Mutations in a nanobody against a YCII-related domain-containing protein

A glutamate on a β-strand marked the centre of the site on the target, a YCII-related domain-containing protein. Beside it lay two glycines, a short loop, and helices bearing both acidic and hydrophobic side chains. The binder was a 121-residue nanobody, numbered sequentially here rather than by an antibody scheme. All structures and effects on binding were computed, and none was measured.

Target sequence: MEYMILIYADEARYEAMEEGQMASLMAEFAGYTQALEAAGVLRGGGELAPVGSATSVRVRNGKPVVTDGPFAETKEQLGGYYLLACANLDEALVWAGRCPVASLGTIEVRPVTA

Starting nanobody: EVQLVESGGGLVQPGGSLRLSCAASGSIATNVDKAWYRQAPGKGRELVAGIARFWFINYADSVKGRFTISRDNAKNTLYLQMNSLRPEDTAVYYCAFKEYVSGSPKSTDYWGQGTLVTVSS

Here is the predicted structure of the unmutated complex.
């Protein structure tokens, strides 16, 4: 079963992070990614561009409406993701809790249907 | 005015190592996306390794386990440690920085002039 690991964080907090603290976070993510790969569960992942770079699109009455910015204003912004192939939700939640951002922000786990 | 200058290229035997550096000068934010690209003769430019502005690092499959991207934000410098070099790694290596325009989907891309790496027995 595939699960989206959606990484939410306060972007301004990370932009203000000291270099040494940021370097430690990056090392933790590198280790986390290696652990996902070693377990054979990693299917994809990425870090998203700044939330200010988002573009939102909707179609109303057959016409596209395009607006700058994210769909919703939130206290924590979607900053990255992983796609995991896990046996069940319990396994996905274990991996989500191990994500380095879990202690600083929020990890949303969403099953991918089919 | 932002300038990126690569260094550390050269001629090396297969199995050898090189460390590339990319120094940024001028006014650029330190938390920008950074990457190494390469272009072999007669081929298109391909991504080698990328380091996102906060935590994500990715590598081309062909270099995984052999190359390591890193950065020193205090010096505004990007590095590529290249180990276990192969003849197919021969290329001009370019660094690139991507800075997003505040409140916009647009970005400014900065490119270095490149440094030649030749792996030959």
């Amino acid at each position: 079963m595939e699960y989206m690991i959606l990484i939410y964080a306060d972007e301004a907090r990370y932009e203000a992070m000291e270099e040494g603290q940021m370097a430690s976070l990056m090392a933790e993510f590198a280790g986390y990614t290696q652990a996902l790969e070693a377990a054979g569960v990693l299917r994809g992942g990425g870090e998203l561009a700044p939330v200010g770079s988002a573009t939102s699109v909707r179609v109303r009455n057959g016409k596209p409406v395009v607006t700058d910015g994210p769909f919703a204003e939130t206290k924590e912004q979607l900053g990255g993701y992983y796609l995991l192939a896990c046996a069940n939700l319990d396994e996905a939640l274990v991996w989500a809790g191990r994500c380095p951002v879990a202690s600083l922000g929020t990890i949303e786990v969403r099953p991918v249907t089919a | 005015e932002v300038q990126l200058v690569e260094s550390g290229g050269g001629l090396v035997q297969p199995g050898g190592s090189l460390r590339l550096s990319c120094a940024a000068s001028g006014s650029i934010a330190t938390n920008v996306d950074k990457a190494w690209y390469r272009q072999a003769p007669g081929k298109g430019r391909e991504l080698v390794a990328g380091i996102a502005r906060f935590w994500f690092i990715n590598y081309a499959d062909s270099v995984k386990g052999r190359f390591t991207i890193s950065r020193d934000n205090a010096k505004n410098t990007l590095y590529l440690q290249m180990n276990s070099l192969r003849p197919e790694d021969t290329a001009v290596y370019y660094c690139a920085f991507k800075e997003y325009v505040s409140g916009s989907p647009k970005s400014t891309d900065y490119w270095g002039q490149g440094t030649l790496v030749t792996v030959s027995s």

In the starting model, CDR2 residues Phe54, Trp55 and Phe56 each formed a backbone hydrogen bond with that central glutamate, target Glu47. Binder Arg53 paired with target Glu11 and Glu15, while CDR3 lay against the target from Ala49 to Ser53. Each variant was built on the best design so far, called the reference, and compared with it.

(1) Y100L was predicted to bind more weakly than the starting design. In CDR3, Tyr100 had covered target Ala49, Pro50 and Ser53, whereas leucine reached only Ala49. The salt bridge from binder Arg53 to target Glu11 also disappeared. A broad ring probably suited this stretch better than a branched side chain, as aromatic faces stack well on proline.

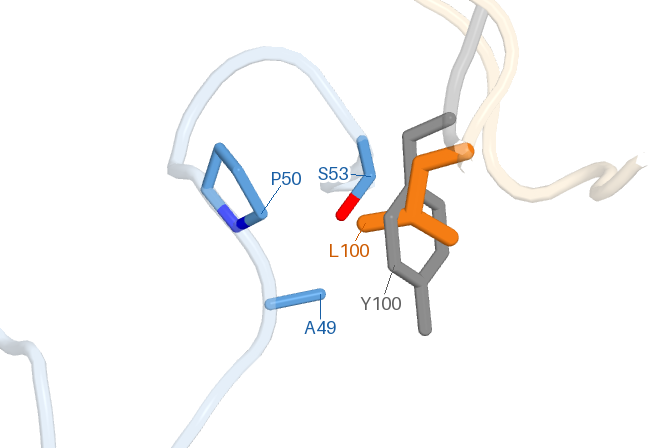
Y100L beside target Ala49, Pro50 and Ser53, with the old side chain in gray, the new one in orange and target residues in blue. Here and below, any dashes link polar atoms that lie close in one sampled model; the discussion ignores those that don't recur across predictions.

(2) F54V scored about level with the reference and was not retained. Valine kept the packing on target Tyr14 and Glu47 and the backbone hydrogen bond, but gave up phenylalanine's contacts with Glu15 and Met22. Those outer contacts appeared dispensable, at least with a small hydrophobic replacement.

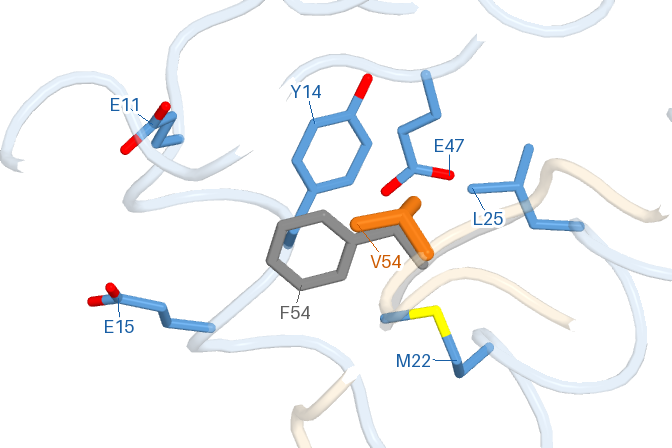
F54V with target Tyr14, Glu15, Met22 and Glu47.

(3) T30K was a better predicted binder and became the reference. Thr30 in CDR1 had made no consistent contact, but the longer lysine donated a hydrogen bond to the backbone of target Glu15. Framework Asn73 also gained one to target Glu19. A positive charge plausibly suited this acidic region, although no salt bridge from the lysine was seen.

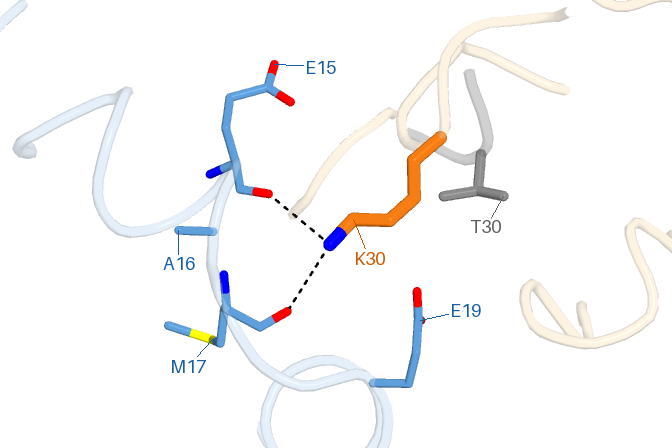
T30K near target Glu15, Ala16, Met17 and Glu19.

(4) R53H+G103M scored far below the new reference. Histidine, shorter than arginine and mostly uncharged, still contacted target Glu47 and Pro50 but formed neither salt bridge to Glu11 and Glu15. In CDR3, Met103 only grazed target Gly52 and Asp68, adding little over glycine. The lost charge pairing was the likelier cause, though the mutations were not separated.

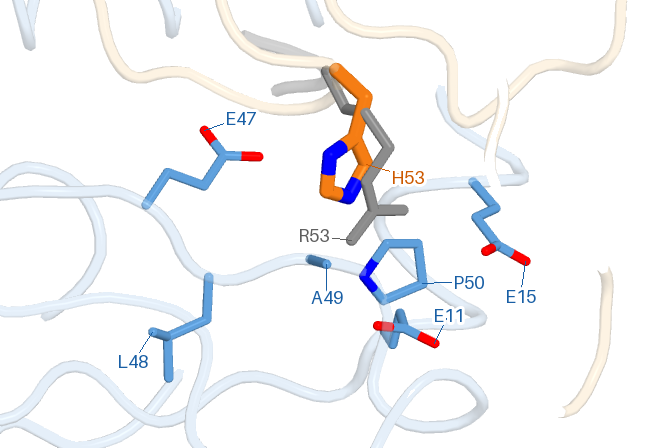
R53H with target Glu11, Glu15, Glu47 and Pro50.

(5) N31F+F54E was predicted to be severely damaging. The model could not place this variant reliably, so its contacts were unknown. Phenylalanine could not supply the side-chain hydrogen bond that CDR1 Asn31 had made to target Glu15, and Glu54 would bring a negative charge near target Glu15 and Glu47. Either change could have been responsible.

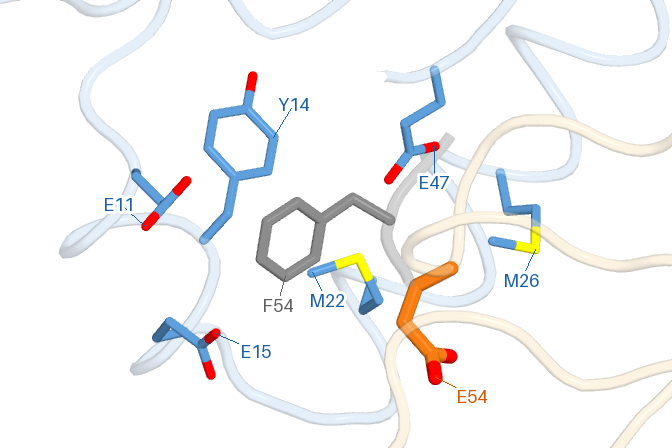
F54E, laid onto the earlier design's pose, with target Tyr14, Glu15, Met22 and Glu47.

(6) F54L+Y100V was a poorer predicted binder. Leu54 packed against target Tyr14, Met22 and Glu47, preserving much of the ring's role. Val100 touched Ala49 alone, losing Pro50 and Ser53, and a new hydrogen bond from binder Ser102 to the target Gly52 backbone did not make up the deficit. The two earlier single mutations pointed to position 100 as the more probable source.

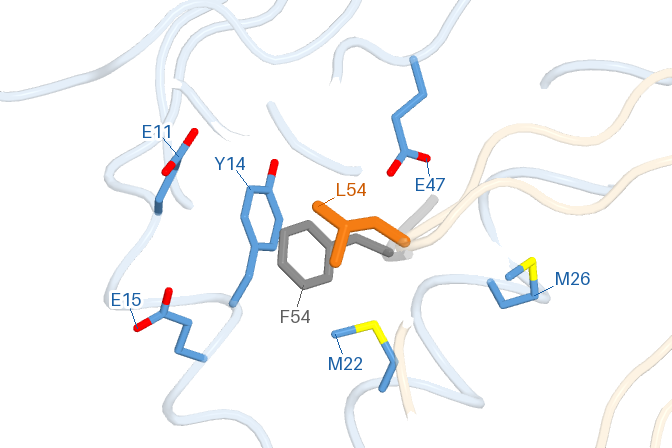
F54L with target Tyr14, Glu15, Met22 and Glu47.

(7) With F54H+F56T, predicted binding weakened sharply, and no dependable binding geometry emerged. In the reference, Phe56 had spread over target Gly45, Gly46 and Glu47 and reached Ile7, Phe29 and Tyr82. Threonine was probably too small to cover that surface, while histidine made position 54 more polar. Their separate costs could not be determined.

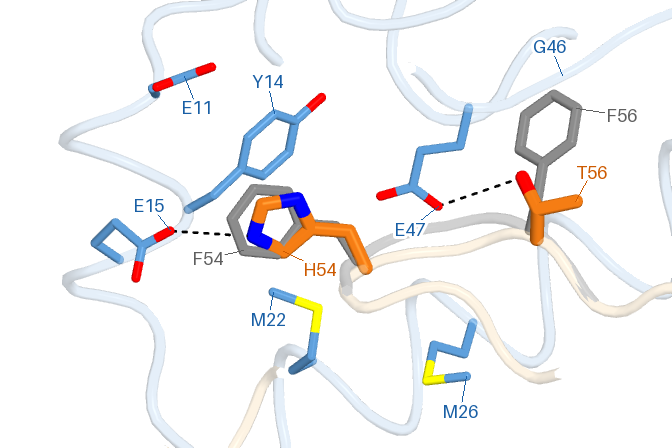
F54H+F56T with target Tyr14, Met22, Gly46 and Glu47.

(8) S104H scored below the reference. Ser104 in CDR3 had shared a backbone-to-backbone hydrogen bond with target Gly52, but histidine merely brushed Gly52 and Ser53. Binder Trp55 also exchanged several contacts. Because the lost bond involved no side chain, the bulkier residue presumably acted by keeping the loop from lying close to the target.

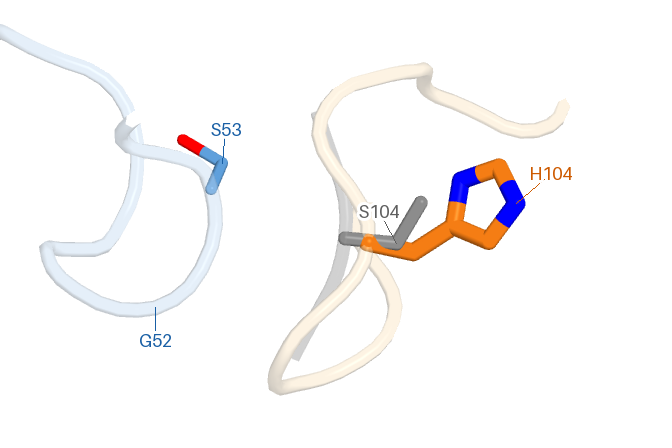
S104H beside target Gly52 and Ser53.

(9) F54K+Y100E was predicted to bind much more weakly, and its position on the target was unresolved. Both mutations replaced an aromatic ring with a charge. Despite the nearby glutamates, Lys54 would have faced target Tyr14 and Met22, and Glu100 the uncharged surface at Ala49 and Pro50. The cost of burying either charge may have contributed.

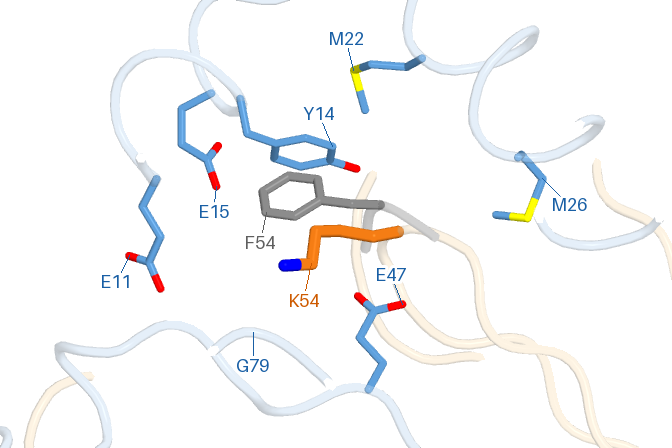
F54K with target Tyr14, Glu15, Met22 and Glu47.

(10) W55L+G103T fell far below the reference. Trp55 had reached a largely hydrophobic group of target residues, including Ile7, Ala9, Tyr14, Phe29, Gly79 and Val101. Leucine kept the backbone bond to Glu47 but packed on Leu25, Met26 and Phe29 instead. Thr103, like glycine, scarcely met the target. Loss of the large indole was therefore the more plausible explanation, though it was not tested alone.

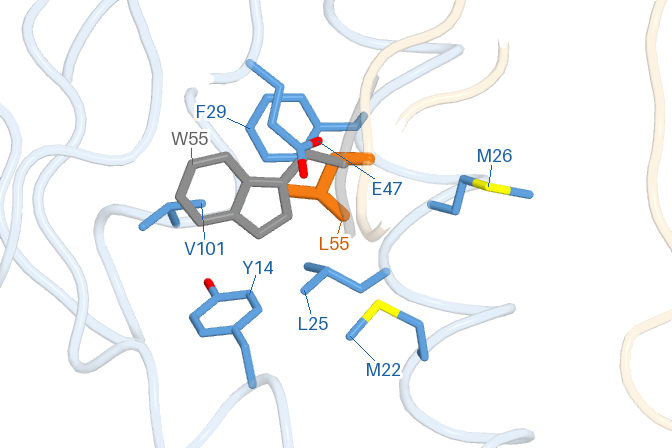
W55L with target Tyr14, Leu25, Met26, Phe29, Glu47 and Val101.

(11) R53Y on its own was a much poorer predicted binder. Arginine's salt bridges to target Glu11 and Glu15, its backbone bond to Glu47 and its packing on Pro50 gave way to glancing contacts with Tyr14, Glu15 and Glu47. Neighbouring Phe54 and Trp55 lost some of their packing too. This single mutation showed that position 53 mattered, probably because a neutral ring could not satisfy the acidic cluster.

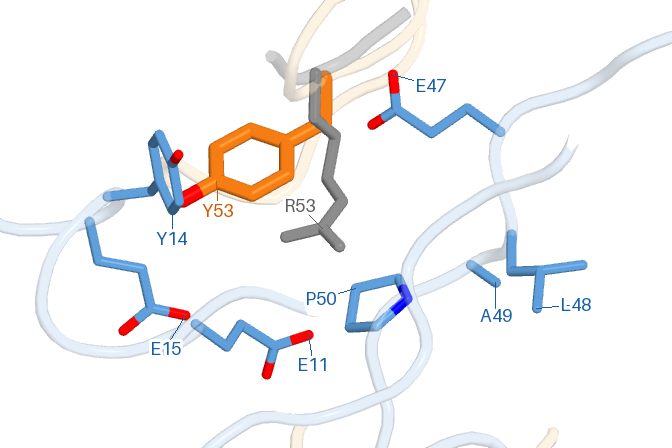
R53Y with target Glu11, Tyr14, Glu15, Glu47 and Pro50.

(12) R53Y+F56E also scored far below the reference. The nanobody shifted on the target, and Tyr53 packed on target Tyr14 and Pro50 without replacing the salt bridges. Glu56 lost most of phenylalanine's packing and sat close to the like charge of target Glu47. That arrangement looked unfavourable, but R53Y alone had already caused a large drop, leaving the added effect uncertain.

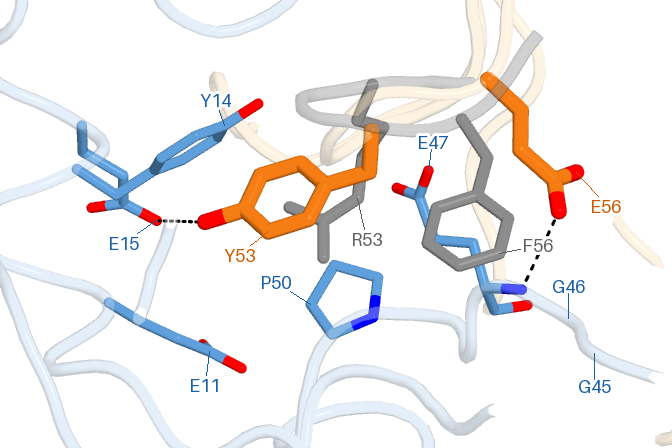
R53Y+F56E with target Glu11, Tyr14, Glu15, Gly46, Glu47 and Pro50.

(13) F54Y+Y100W was predicted to bind more tightly, and both mutations were carried forward. Tyr54 kept the packing on target Tyr14, Glu15 and Met22 and added a hydrogen bond to Glu15, as its hydroxyl would allow. Trp100 covered Ala49, Pro50 and Ser53 as tyrosine had. Binder Arg53 also gained a hydrogen bond to the target Leu48 backbone. Keeping both rings while adding polar contacts may explain the gain, which could not be assigned to either mutation.

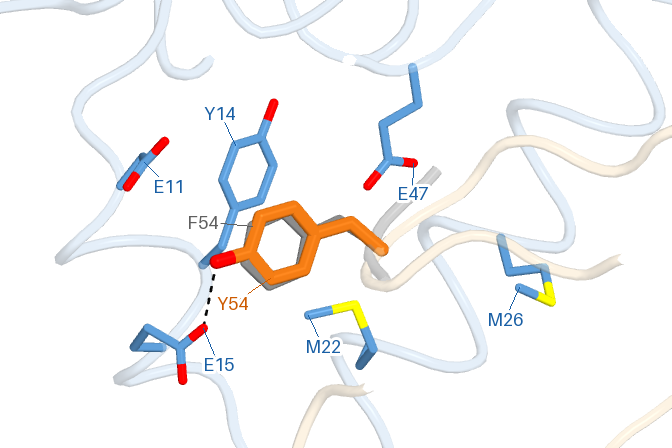
F54Y with target Tyr14, Glu15, Met22 and Glu47.

(14) R53K+I57Y proved strongly damaging in the prediction. Lysine formed a salt bridge with target Glu15 but lacked arginine's contacts with Glu11, Leu48 and Pro50. Binder Lys30 and Asn31 also lost their hydrogen bonds to Glu15. In CDR2, Tyr57 kept isoleucine's contact with target Met26 and added Ala30. Charge alone may not have replaced arginine's branched, multi-donor tip, although a cost from Tyr57 could not be excluded.

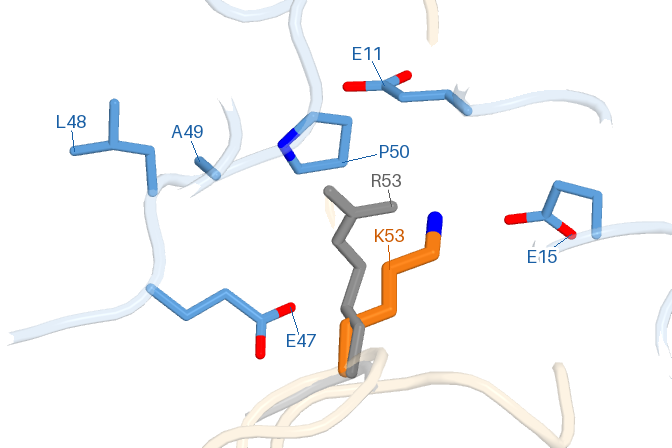
R53K with target Glu11, Glu15, Leu48 and Pro50.

(15) Y54W+F56R was predicted to bind far more weakly. Trp54 packed on target Glu11, Tyr14 and Glu47 but lost Met22 and the hydrogen bond to Glu15, suggesting a poorer fit for the larger ring. Arg56 retained the contacts with Gly45, Gly46 and Glu47 and even hydrogen-bonded to the Gly45 backbone. These modest changes did not fully explain so large a drop.

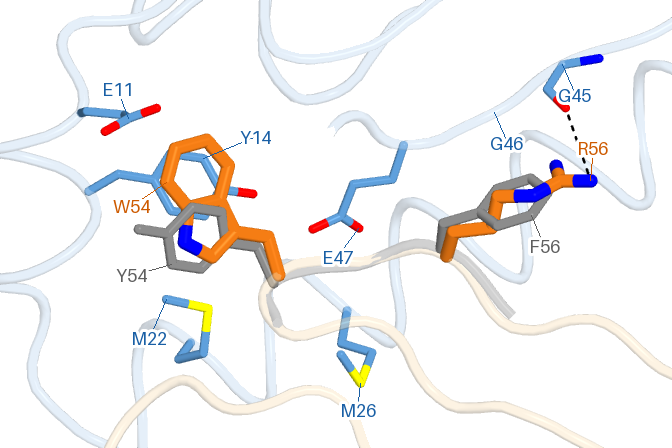
Y54W+F56R with target Glu11, Tyr14, Met22, Gly45, Gly46 and Glu47.

(16) F56W+G103D scored above the reference, and both mutations were retained. Trp56 kept the contacts with target Gly45, Gly46 and Glu47 and extended to Tyr82, which Phe56 did not reach in this reference. Glycines leave a strand's face open, so a wide, flat ring could plausibly settle there. Asp103 remained at the fringe of target Gly52. The contacts pointed to tryptophan, but its effect was not isolated.

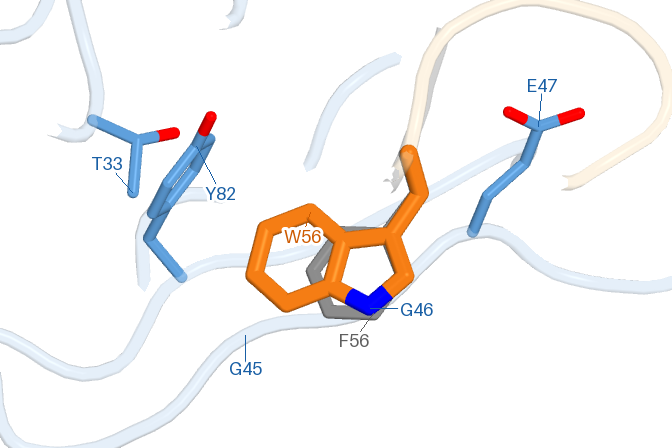
F56W with target Gly45, Gly46, Glu47 and Tyr82.

This last variant, T30K+F54Y+F56W+Y100W+G103D relative to the start, was the best overall. It was a far better predicted binder than the starting nanobody, and its interface was modelled with confidence.

Final nanobody: EVQLVESGGGLVQPGGSLRLSCAASGSIAKNVDKAWYRQAPGKGRELVAGIARYWWINYADSVKGRFTISRDNAKNTLYLQMNSLRPEDTAVYYCAFKEWVSDSPKSTDYWGQGTLVTVSS

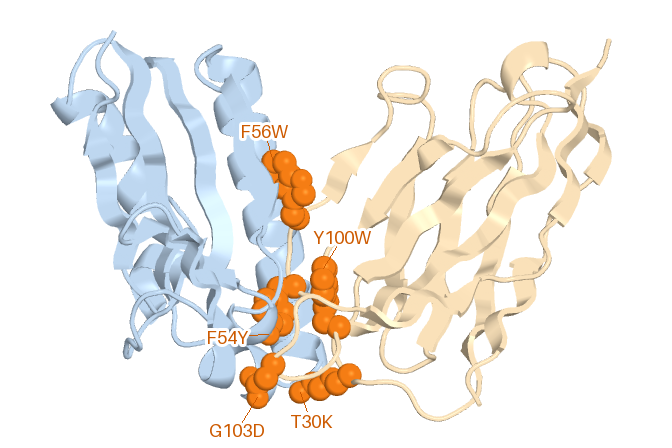
The final complex, with the target in pale blue, the binder in pale orange and the side chains that differ from the start as orange spheres.

The predictions favoured a binder whose CDR2 backbone bonded to target Glu47 through positions 54 to 56. Tryptophan suited position 55, against target Ile7 and Phe29, and a large aromatic residue suited position 56, over the strand glycines. Position 54 tolerated valine, while the best design carried tyrosine, which combined packing with a hydrogen bond to target Glu15. The acidic helix was best met by binder Arg53 and Lys30, with Asn31 as a further hydrogen-bond donor. In CDR3, the predictions favoured tyrosine or tryptophan at 100 over target Pro50, and serine at 104 beside target Gly52. Position 103 made little contact with any side chain tried.

The clearest changes to avoid, supported by single mutations, were tyrosine at 53, leucine at 100 and histidine at 104. Paired mutations also argued, less directly, against any other replacement tried for Arg53, a smaller residue at 55 or 56, histidine or tryptophan at 54, and charged side chains at 54, 56 or 100.